Interviewer: The target is acetolactate synthase from Roseobacteraceae: MLALTSPALAVDVPSGQPVELQEVLVDNLGTETWLRFRFIAPRIAREWGEIGFADAEPDMVHLCETLALPYIAEYGLKGEVIVISLADRATEFGVADPDATQFFEAYRPVDNTCIWEGL

The starting nanobody, numbered sequentially along its chain, is: QVQLQESGGGLVQPGGSLRLSCAASGFTLGDYYVYWVRQAPEKGLEWVSTIYTYGDDTYYKDSVKGRFTVSRDNAKNTLYLQMNSLKPEDAAQYYCATMDFQFEVVAYRGQGTQVTVSS

Folding the sequences together gives this model.
């Protein structure tokens, strides 16, 4: 798995919550490559944040289309699936963190849109 | 064996009720972020409801809010979707899927159960 470090990017999202890019991972899963865009979004925290999944879902689609797709094009990345993840704090990929609040969704890019993978 | 199995679908009249079950074997369902999705004929996948594993937080699509209730029974390792006041537009194949926060993937998914609403 290849990790790409990037500068902190403050990104506008539909909910208005603060969102910052933590890292981008290129995850080769055999027949497919998954591009994981991992963000920090403190206000999704389940104990004191005000952003629940229903509010965050449009934010994740927005991040896929307005941040991930341009990023992929700029850096010449290749992958079939884009994962957008939000966590209320920085988390390590592959490590359980029960204190963190996390939401994520997978998408397939089609003509500059992100189609929800769902299942 | 590792398995996730939906059940409880069937034929119901408008205004009726059904309770869907999502039973897990070979793993602990309560360790996962779980959602219900549905697919009507010739339509894409539609998110219905989510239950977050590290709390009692539940989320619903607006069109089902107030009519559907997701709940979990950890002793039976089973998730439920109580569907009340069913409408023709609720007719679909219903799936449950578990989401793994460590690896940000769908870990397990079922085969689906059919809900038909007709007069």
């Amino acid at each position: 798995m290849l990790a790409l470090t990037s500068p902190a990017l403050a990104v506008d999202v539909p909910s208005g919550q603060p969102v910052e890019l933590q890292e981008v991972l290129v995850d080769n899963l055999g027949t497919e490559t998954w591009l994981r865009f991992r963000f920090i979004a403190p206000r999704i925290a389940r104990e004191w944040g005000e952003i629940g999944f229903a509010d965050a879902e449009p934010d994740m689609v927005h991040l896929c289309e307005t941040l991930a797709l341009p990023y992929i094009a700029e850096y010449g990345l290749k992958g079939e699936v884009i994962v957008i993840s939000l966590a209320d704090r920085a988390t390590e990929f592959g490590v359980a963190d029960p204190d963190a609040t996390q939401f994520f969704e997978a998408y397939r890019p089609v003509d500059n849109t992100c189609i929800w993978e769902g299942l | 064996q590792v398995q996730l199995q939906e059940s409880g679908g069937g034929l119901v009249q408008p205004g009726g009720s059904l309770r869907l079950s999502c039973a897990a074997s070979g793993f602990t369902l309560g360790d996962y972020y779980v959602y219900w999705v549905r697919q009507a004929p010739e339509k894409g996948l539609e998110w219905v409801s989510t239950i977050y594993t590290y709390g009692d937080d539940t989320y619903y699509k607006d069109s089902v809010k107030g009519r559907f209730t997701v709940s979990r029974d950890n002793a039976k390792n089973t998730l439920y979707l109580q569907m009340n006041s069913l409408k023709p537009e609720d007719a679909a194949q219903y799936y449950c899927a578990t989401m793994d926060f460590q690896f940000e993937v769908v870990a397990y998914r079922g085969q689906g159960t059919q809900v038909t609403v007709s007069s």

Designer: All structures and changes in binding here are predictions, not measurements.

Interviewer: What does F103Y/E104R do in CDR3?

Designer: It ranks far lower than the start, with no reliable pose. The original Glu104 forms a salt bridge with target Arg38 and sits by Arg36, so an arginine there probably meets repulsion. The tyrosine's share is unknown.

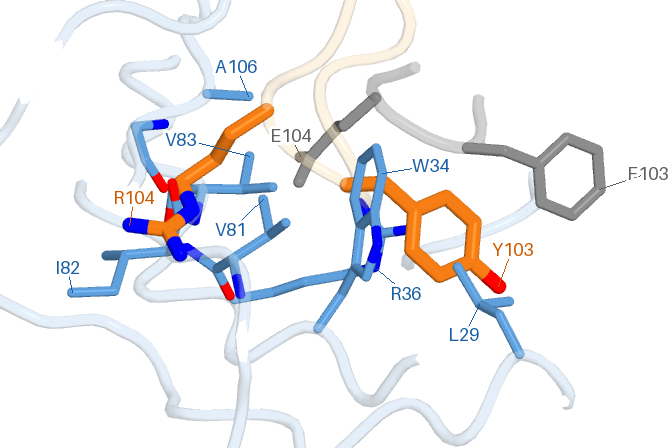
F103Y/E104R laid onto the starting pose near target Trp34, Arg36 and Val83, with old side chains gray, new ones orange and target residues blue. In every panel, a dashed line is a polar contact in that particular model; some don't hold up in repeat predictions, and the text doesn't count them.

Interviewer: And D100E/Q102H, in the same loop?

Designer: Predicted affinity decreases sharply, and the binder cannot be placed with confidence. Its Asp100 only grazes the target, whereas its Gln102 hydrogen-bonds to the backbone of target Gly94. Histidine may fit that loop poorly, though either edit could be responsible.

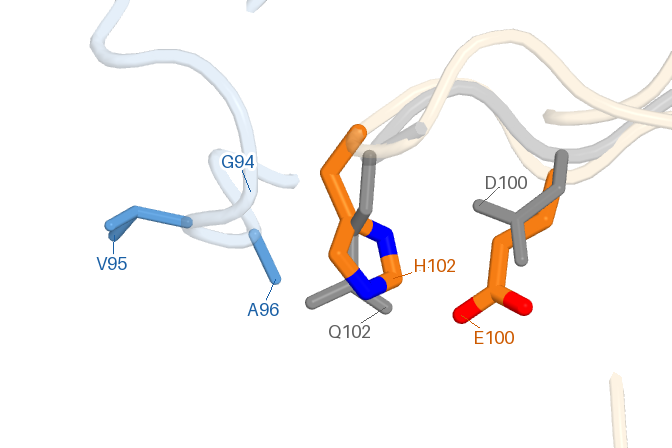
D100E/Q102H beside target Gly94, Val95 and Ala96.

Interviewer: What about Y35N/D100P, in CDR1 and CDR3?

Designer: This also ranks far lower, without a trustworthy pose. Binder Tyr35 rests against target Trp116 and hydrogen-bonds to the Gly118 backbone. Asparagine is probably too short to do both, and proline may distort CDR3.

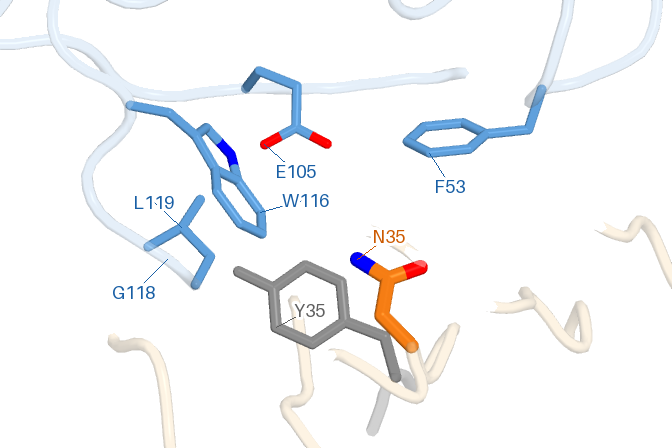
Y35N near target Trp116 and Gly118.

Interviewer: How does Y52N/M99K fare, in CDR2 and CDR3?

Designer: It ranks higher and becomes the working design. Like methionine, Lys99 lies against target Phe104, but it adds a hydrogen bond to that residue's backbone and a salt bridge with target Glu105. Asn52 gives up the tyrosine's contacts with target Arg46 and Thr101 through Phe103. The lysine's gains plausibly outweigh that loss, although this design cannot separate the edits.

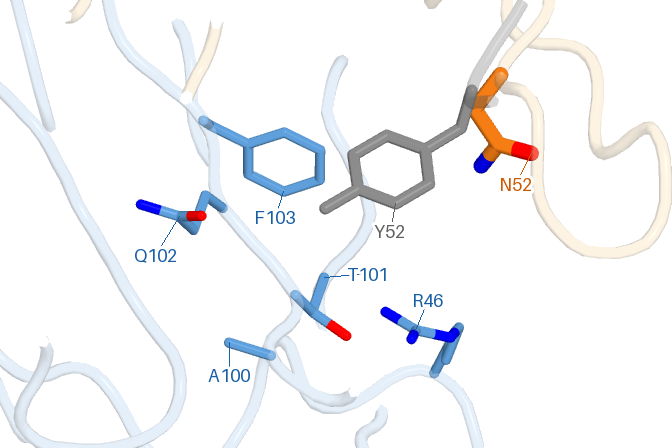
Y52N near target Arg46, Thr101, Gln102 and Phe103.

Interviewer: What happens with T50A in CDR2?

Designer: Predicted affinity increases, so the edit stays. Thr50 only brushes target Phe53, and alanine makes no lasting contact. Elsewhere, binder Trp47 now meets target Glu57, and binder Glu104 adds a salt bridge with target Arg36. The smaller side chain may let the surfaces settle together.

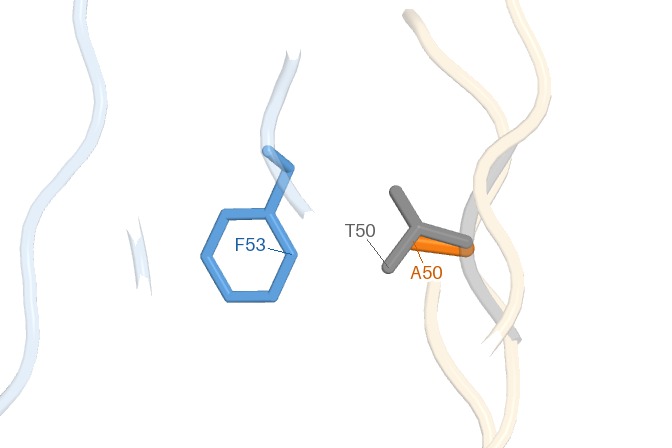
T50A beside target Phe53.

Interviewer: And D57Q/K99Y, in CDR2 and CDR3?

Designer: That ranks lower than the working design. Tyr99 touches target Phe104 and hydrogen-bonds to Glu105, but lacks lysine's salt bridge and backbone hydrogen bond. Gln57 loses the aspartate's faint contact with target Arg46. Each edit removes a charge near an opposite one, so both may contribute.

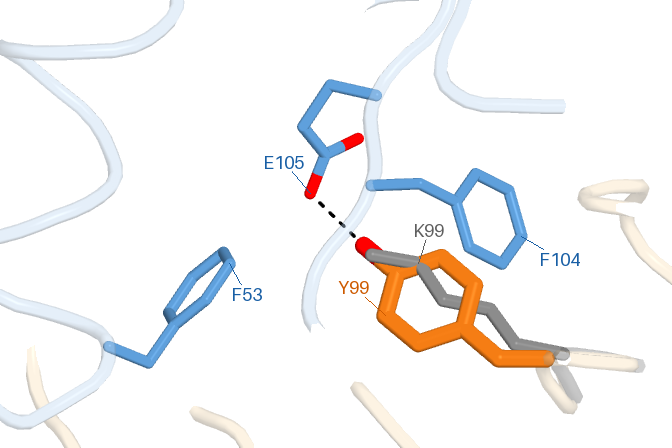
K99Y near target Phe53, Phe104 and Glu105.

Interviewer: What does K99F do by itself?

Designer: Predicted affinity decreases. Phenylalanine still leans on target Phe104 but can bond with neither its backbone nor Glu105. Taken with methionine and tyrosine, this suggests that the strand rewards a positive, hydrogen-bonding tip over bulk. Lys99 stays.

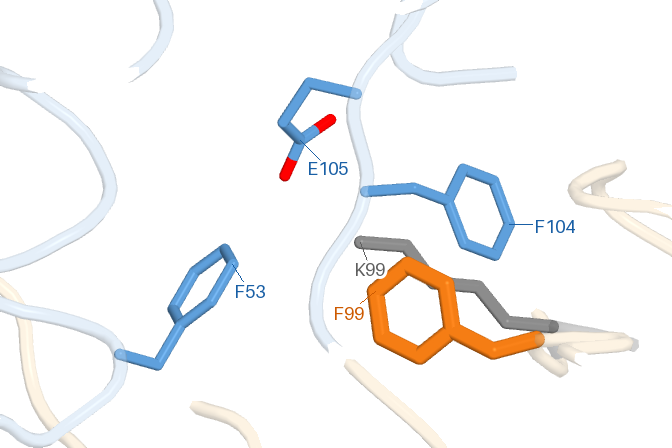
K99F near target Phe53, Phe104 and Glu105.

Interviewer: How about Y54W/Y59F in CDR2?

Designer: The pair ranks higher, and both edits join the working design. Trp54 lies against target Arg46, and Phe59 against target Gly52, Phe53 and Phe103, just as the tyrosines do. The addition is a salt bridge from binder Asp56 to Arg46. The broader tryptophan ring may help position that arginine, but neither edit can take sole credit.

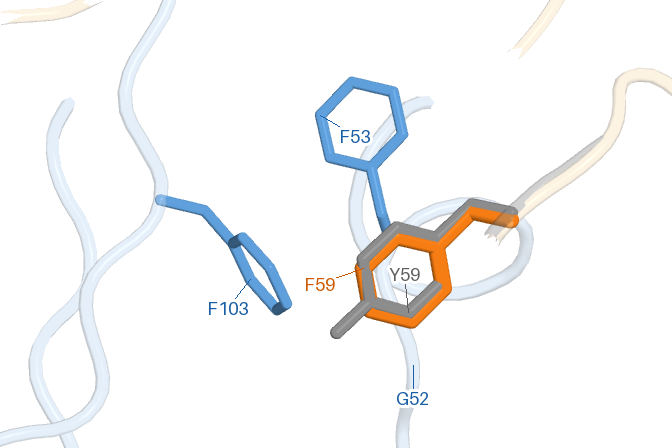
Y59F beside target Gly52, Phe53 and Phe103.

Interviewer: What comes of D56Y/Q102I, in CDR2 and CDR3?

Designer: A large decrease in predicted affinity. Tyr56 loses the salt bridge with target Arg46. Ile102 keeps the backbone pairing with target Gly94 and the packing along that loop, but its nonpolar side chain cannot supply glutamine's additional hydrogen bond. Either polar loss could matter.

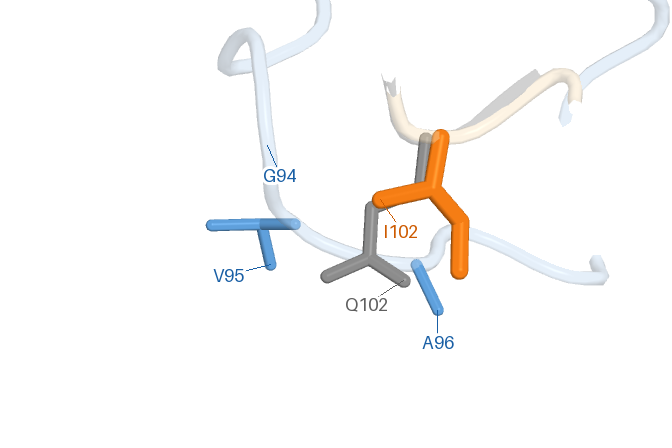
Q102I beside target Gly94, Val95 and Ala96.

Interviewer: And F101Y in CDR3?

Designer: It ranks far lower, for just an added hydroxyl. Phe101 sits against target Gln102, Phe103 and Phe104. Tyrosine loses the Phe103 contact, and binder Asp56 loses its salt bridge. The site probably has little room for a polar group at the ring's tip.

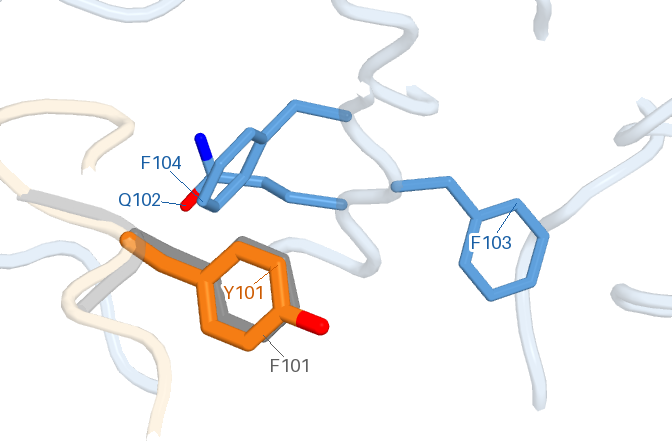
F101Y beside target Gln102, Phe103 and Phe104.

Interviewer: What about F103L/V105R, also in CDR3?

Designer: Predicted affinity is essentially unchanged, and neither edit is kept. Leu103 loses the ring's packing against target Phe93 and Gly94, yet its backbone still hydrogen-bonds to target Arg36. Arg105, like valine, hardly reaches the target. These side chains seem to contribute little, unless their effects cancel.

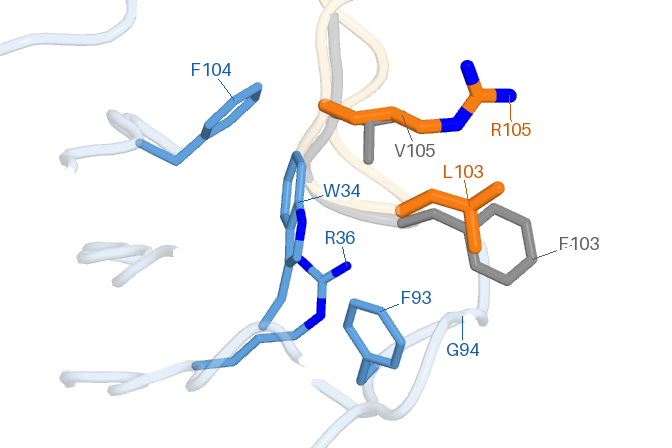
F103L/V105R near target Arg36, Phe93, Gly94 and Phe104.

Interviewer: Where does D56E/F59H in CDR2 rank?

Designer: Far lower than the working design. Glu56 keeps the charge but loses the bridge to target Arg46, suggesting that length matters. The more polar His59 touches target Phe53 but no longer Gly52 or Phe103. Binder Glu104 also loses its salt bridge with target Arg36.

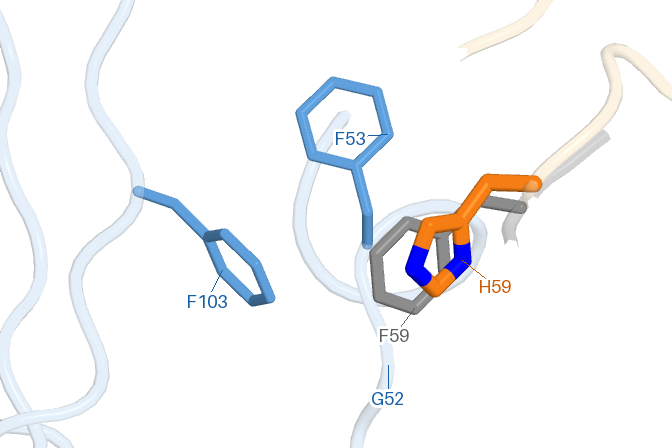
F59H near target Gly52, Phe53 and Phe103.

Interviewer: And Y33D/F59M, in CDR1 and CDR2?

Designer: Predicted affinity decreases steeply. Both original rings contact target Phe103, and neither replacement does. Asp33 only skims target Arg46, while Met59 lies against target Phe53 and Ala54. Binder Trp47 and Asp56 lose contacts too, so the rings may support this whole patch.

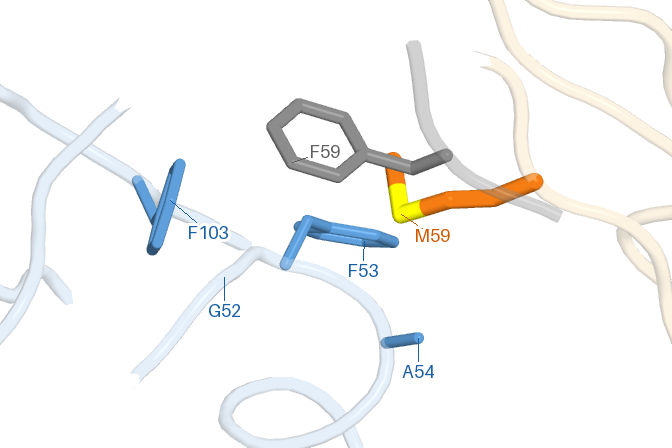
F59M near target Gly52, Phe53, Ala54 and Phe103.

Interviewer: What does W54P/F59Y do in CDR2?

Designer: It ranks about level, so the working design stands. Proline still contacts target Arg46, tyrosine keeps the contacts of Phe59, and the Asp56 salt bridge survives. That bridge therefore does not appear to need tryptophan specifically, and either ring seems acceptable at binder position 59.

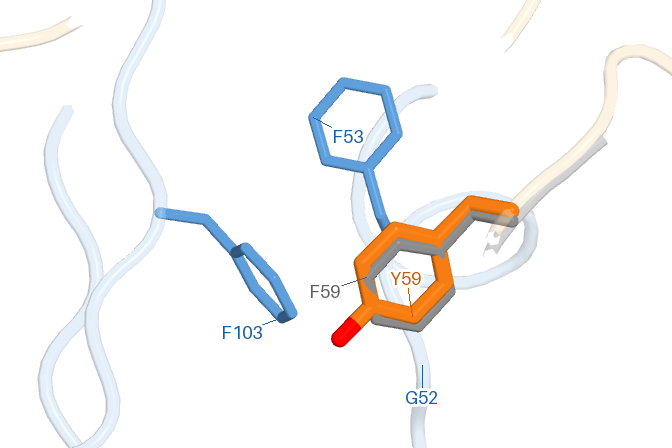
F59Y beside target Gly52, Phe53 and Phe103.

Interviewer: How about D57G, in the same loop?

Designer: That ranks lower. Asp57 makes only glancing contact with target Arg46, but with glycine both that contact and the neighboring Asp56 salt bridge disappear. Added flexibility or the missing negative charge may unsettle the loop.

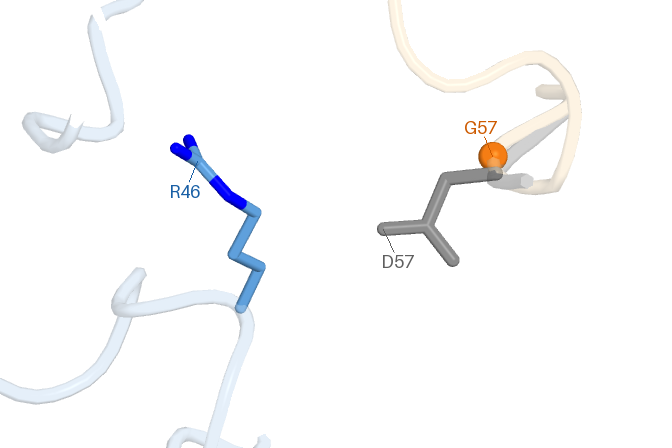
D57G near target Arg46.

Interviewer: And E104G in CDR3?

Designer: Predicted affinity decreases greatly. Glycine keeps the backbone hydrogen bond to target Arg36, but loses the salt bridges with Arg36 and Arg38, the hydrogen bond to Ser85 and the packing against Phe93 and Phe104. As a single edit, it points directly to the glutamate side chain, which appears well matched to this positive patch.

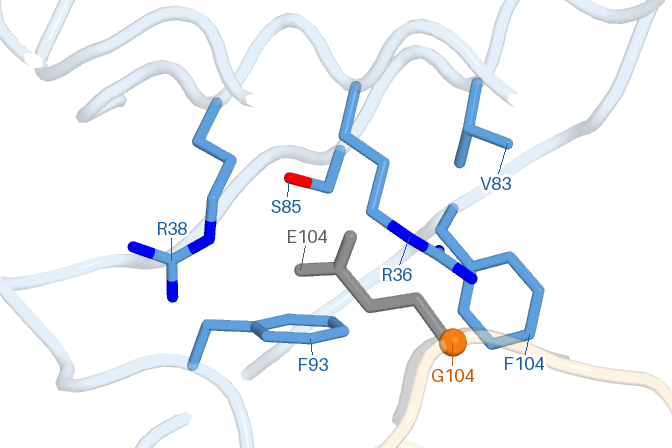
E104G among target Arg36, Arg38, Ser85, Phe93 and Phe104.

Interviewer: What happens with V105I/V106L, further along CDR3?

Designer: It ranks lower. Ile105 remains marginal to the interface, and Leu106 meets target Leu119 as valine does, so their own contacts do not explain the result. Binder Glu104 loses its salt bridge with target Arg36, perhaps because the extra bulk shifts the loop.

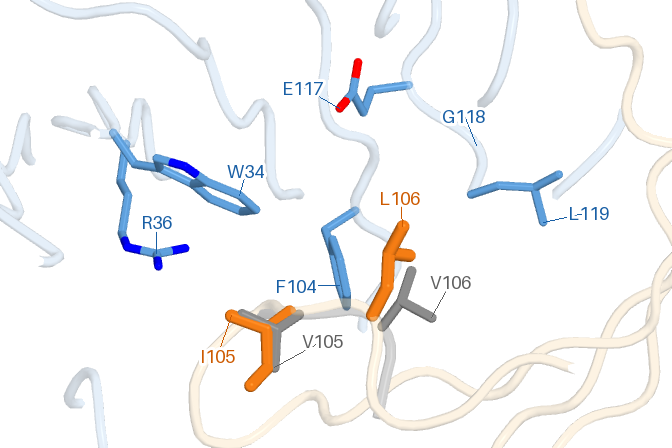
V105I/V106L near target Trp34, Arg36, Phe104 and Leu119.

Interviewer: Which design ranks highest overall?

Designer: The one carrying T50A/Y52N/Y54W/Y59F/M99K, which ranks far higher than the start and has a confidently predicted interface: QVQLQESGGGLVQPGGSLRLSCAASGFTLGDYYVYWVRQAPEKGLEWVSAINTWGDDTFYKDSVKGRFTVSRDNAKNTLYLQMNSLKPEDAAQYYCATKDFQFEVVAYRGQGTQVTVSS

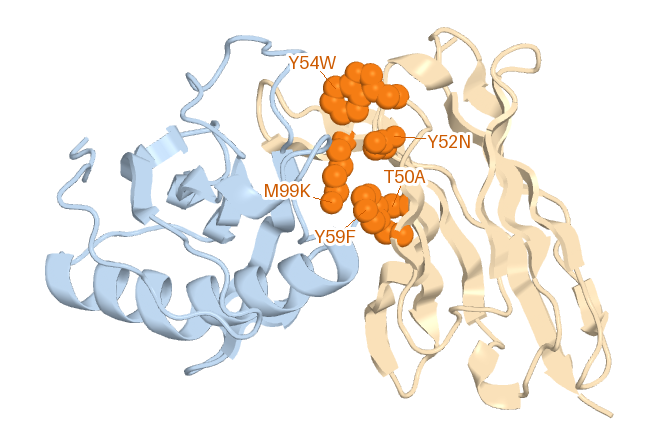
The final complex, with the target pale blue, the binder pale orange and side chains that differ from the start as orange spheres.

Interviewer: What does this target want from a binder?

Designer: The predictions favor well-placed complementary charges: binder Glu104 against target Arg36 and Arg38, Lys99 against target Glu105, and Asp56, with Asp57 beside it, against target Arg46. On the binder they also favor phenylalanine at 101, a small alanine at 50 and phenylalanine or tyrosine at 59. Tyr33, Tyr35 and Gln102 look worth keeping, though the evidence for them, as for positions 56 and 59, comes from paired edits. The binder's Val37, Leu45 and Trp47 cover target Trp116, and its Val106 meets Leu119, but no edit tests those framework residues.

Binder positions 54, 103 and 105 appear more tolerant. The predictions disfavor removing or reversing the paired charges, an aromatic ring at 99, a hydroxyl on Phe101, glycine at 57, and enlarging both valines at 105 and 106.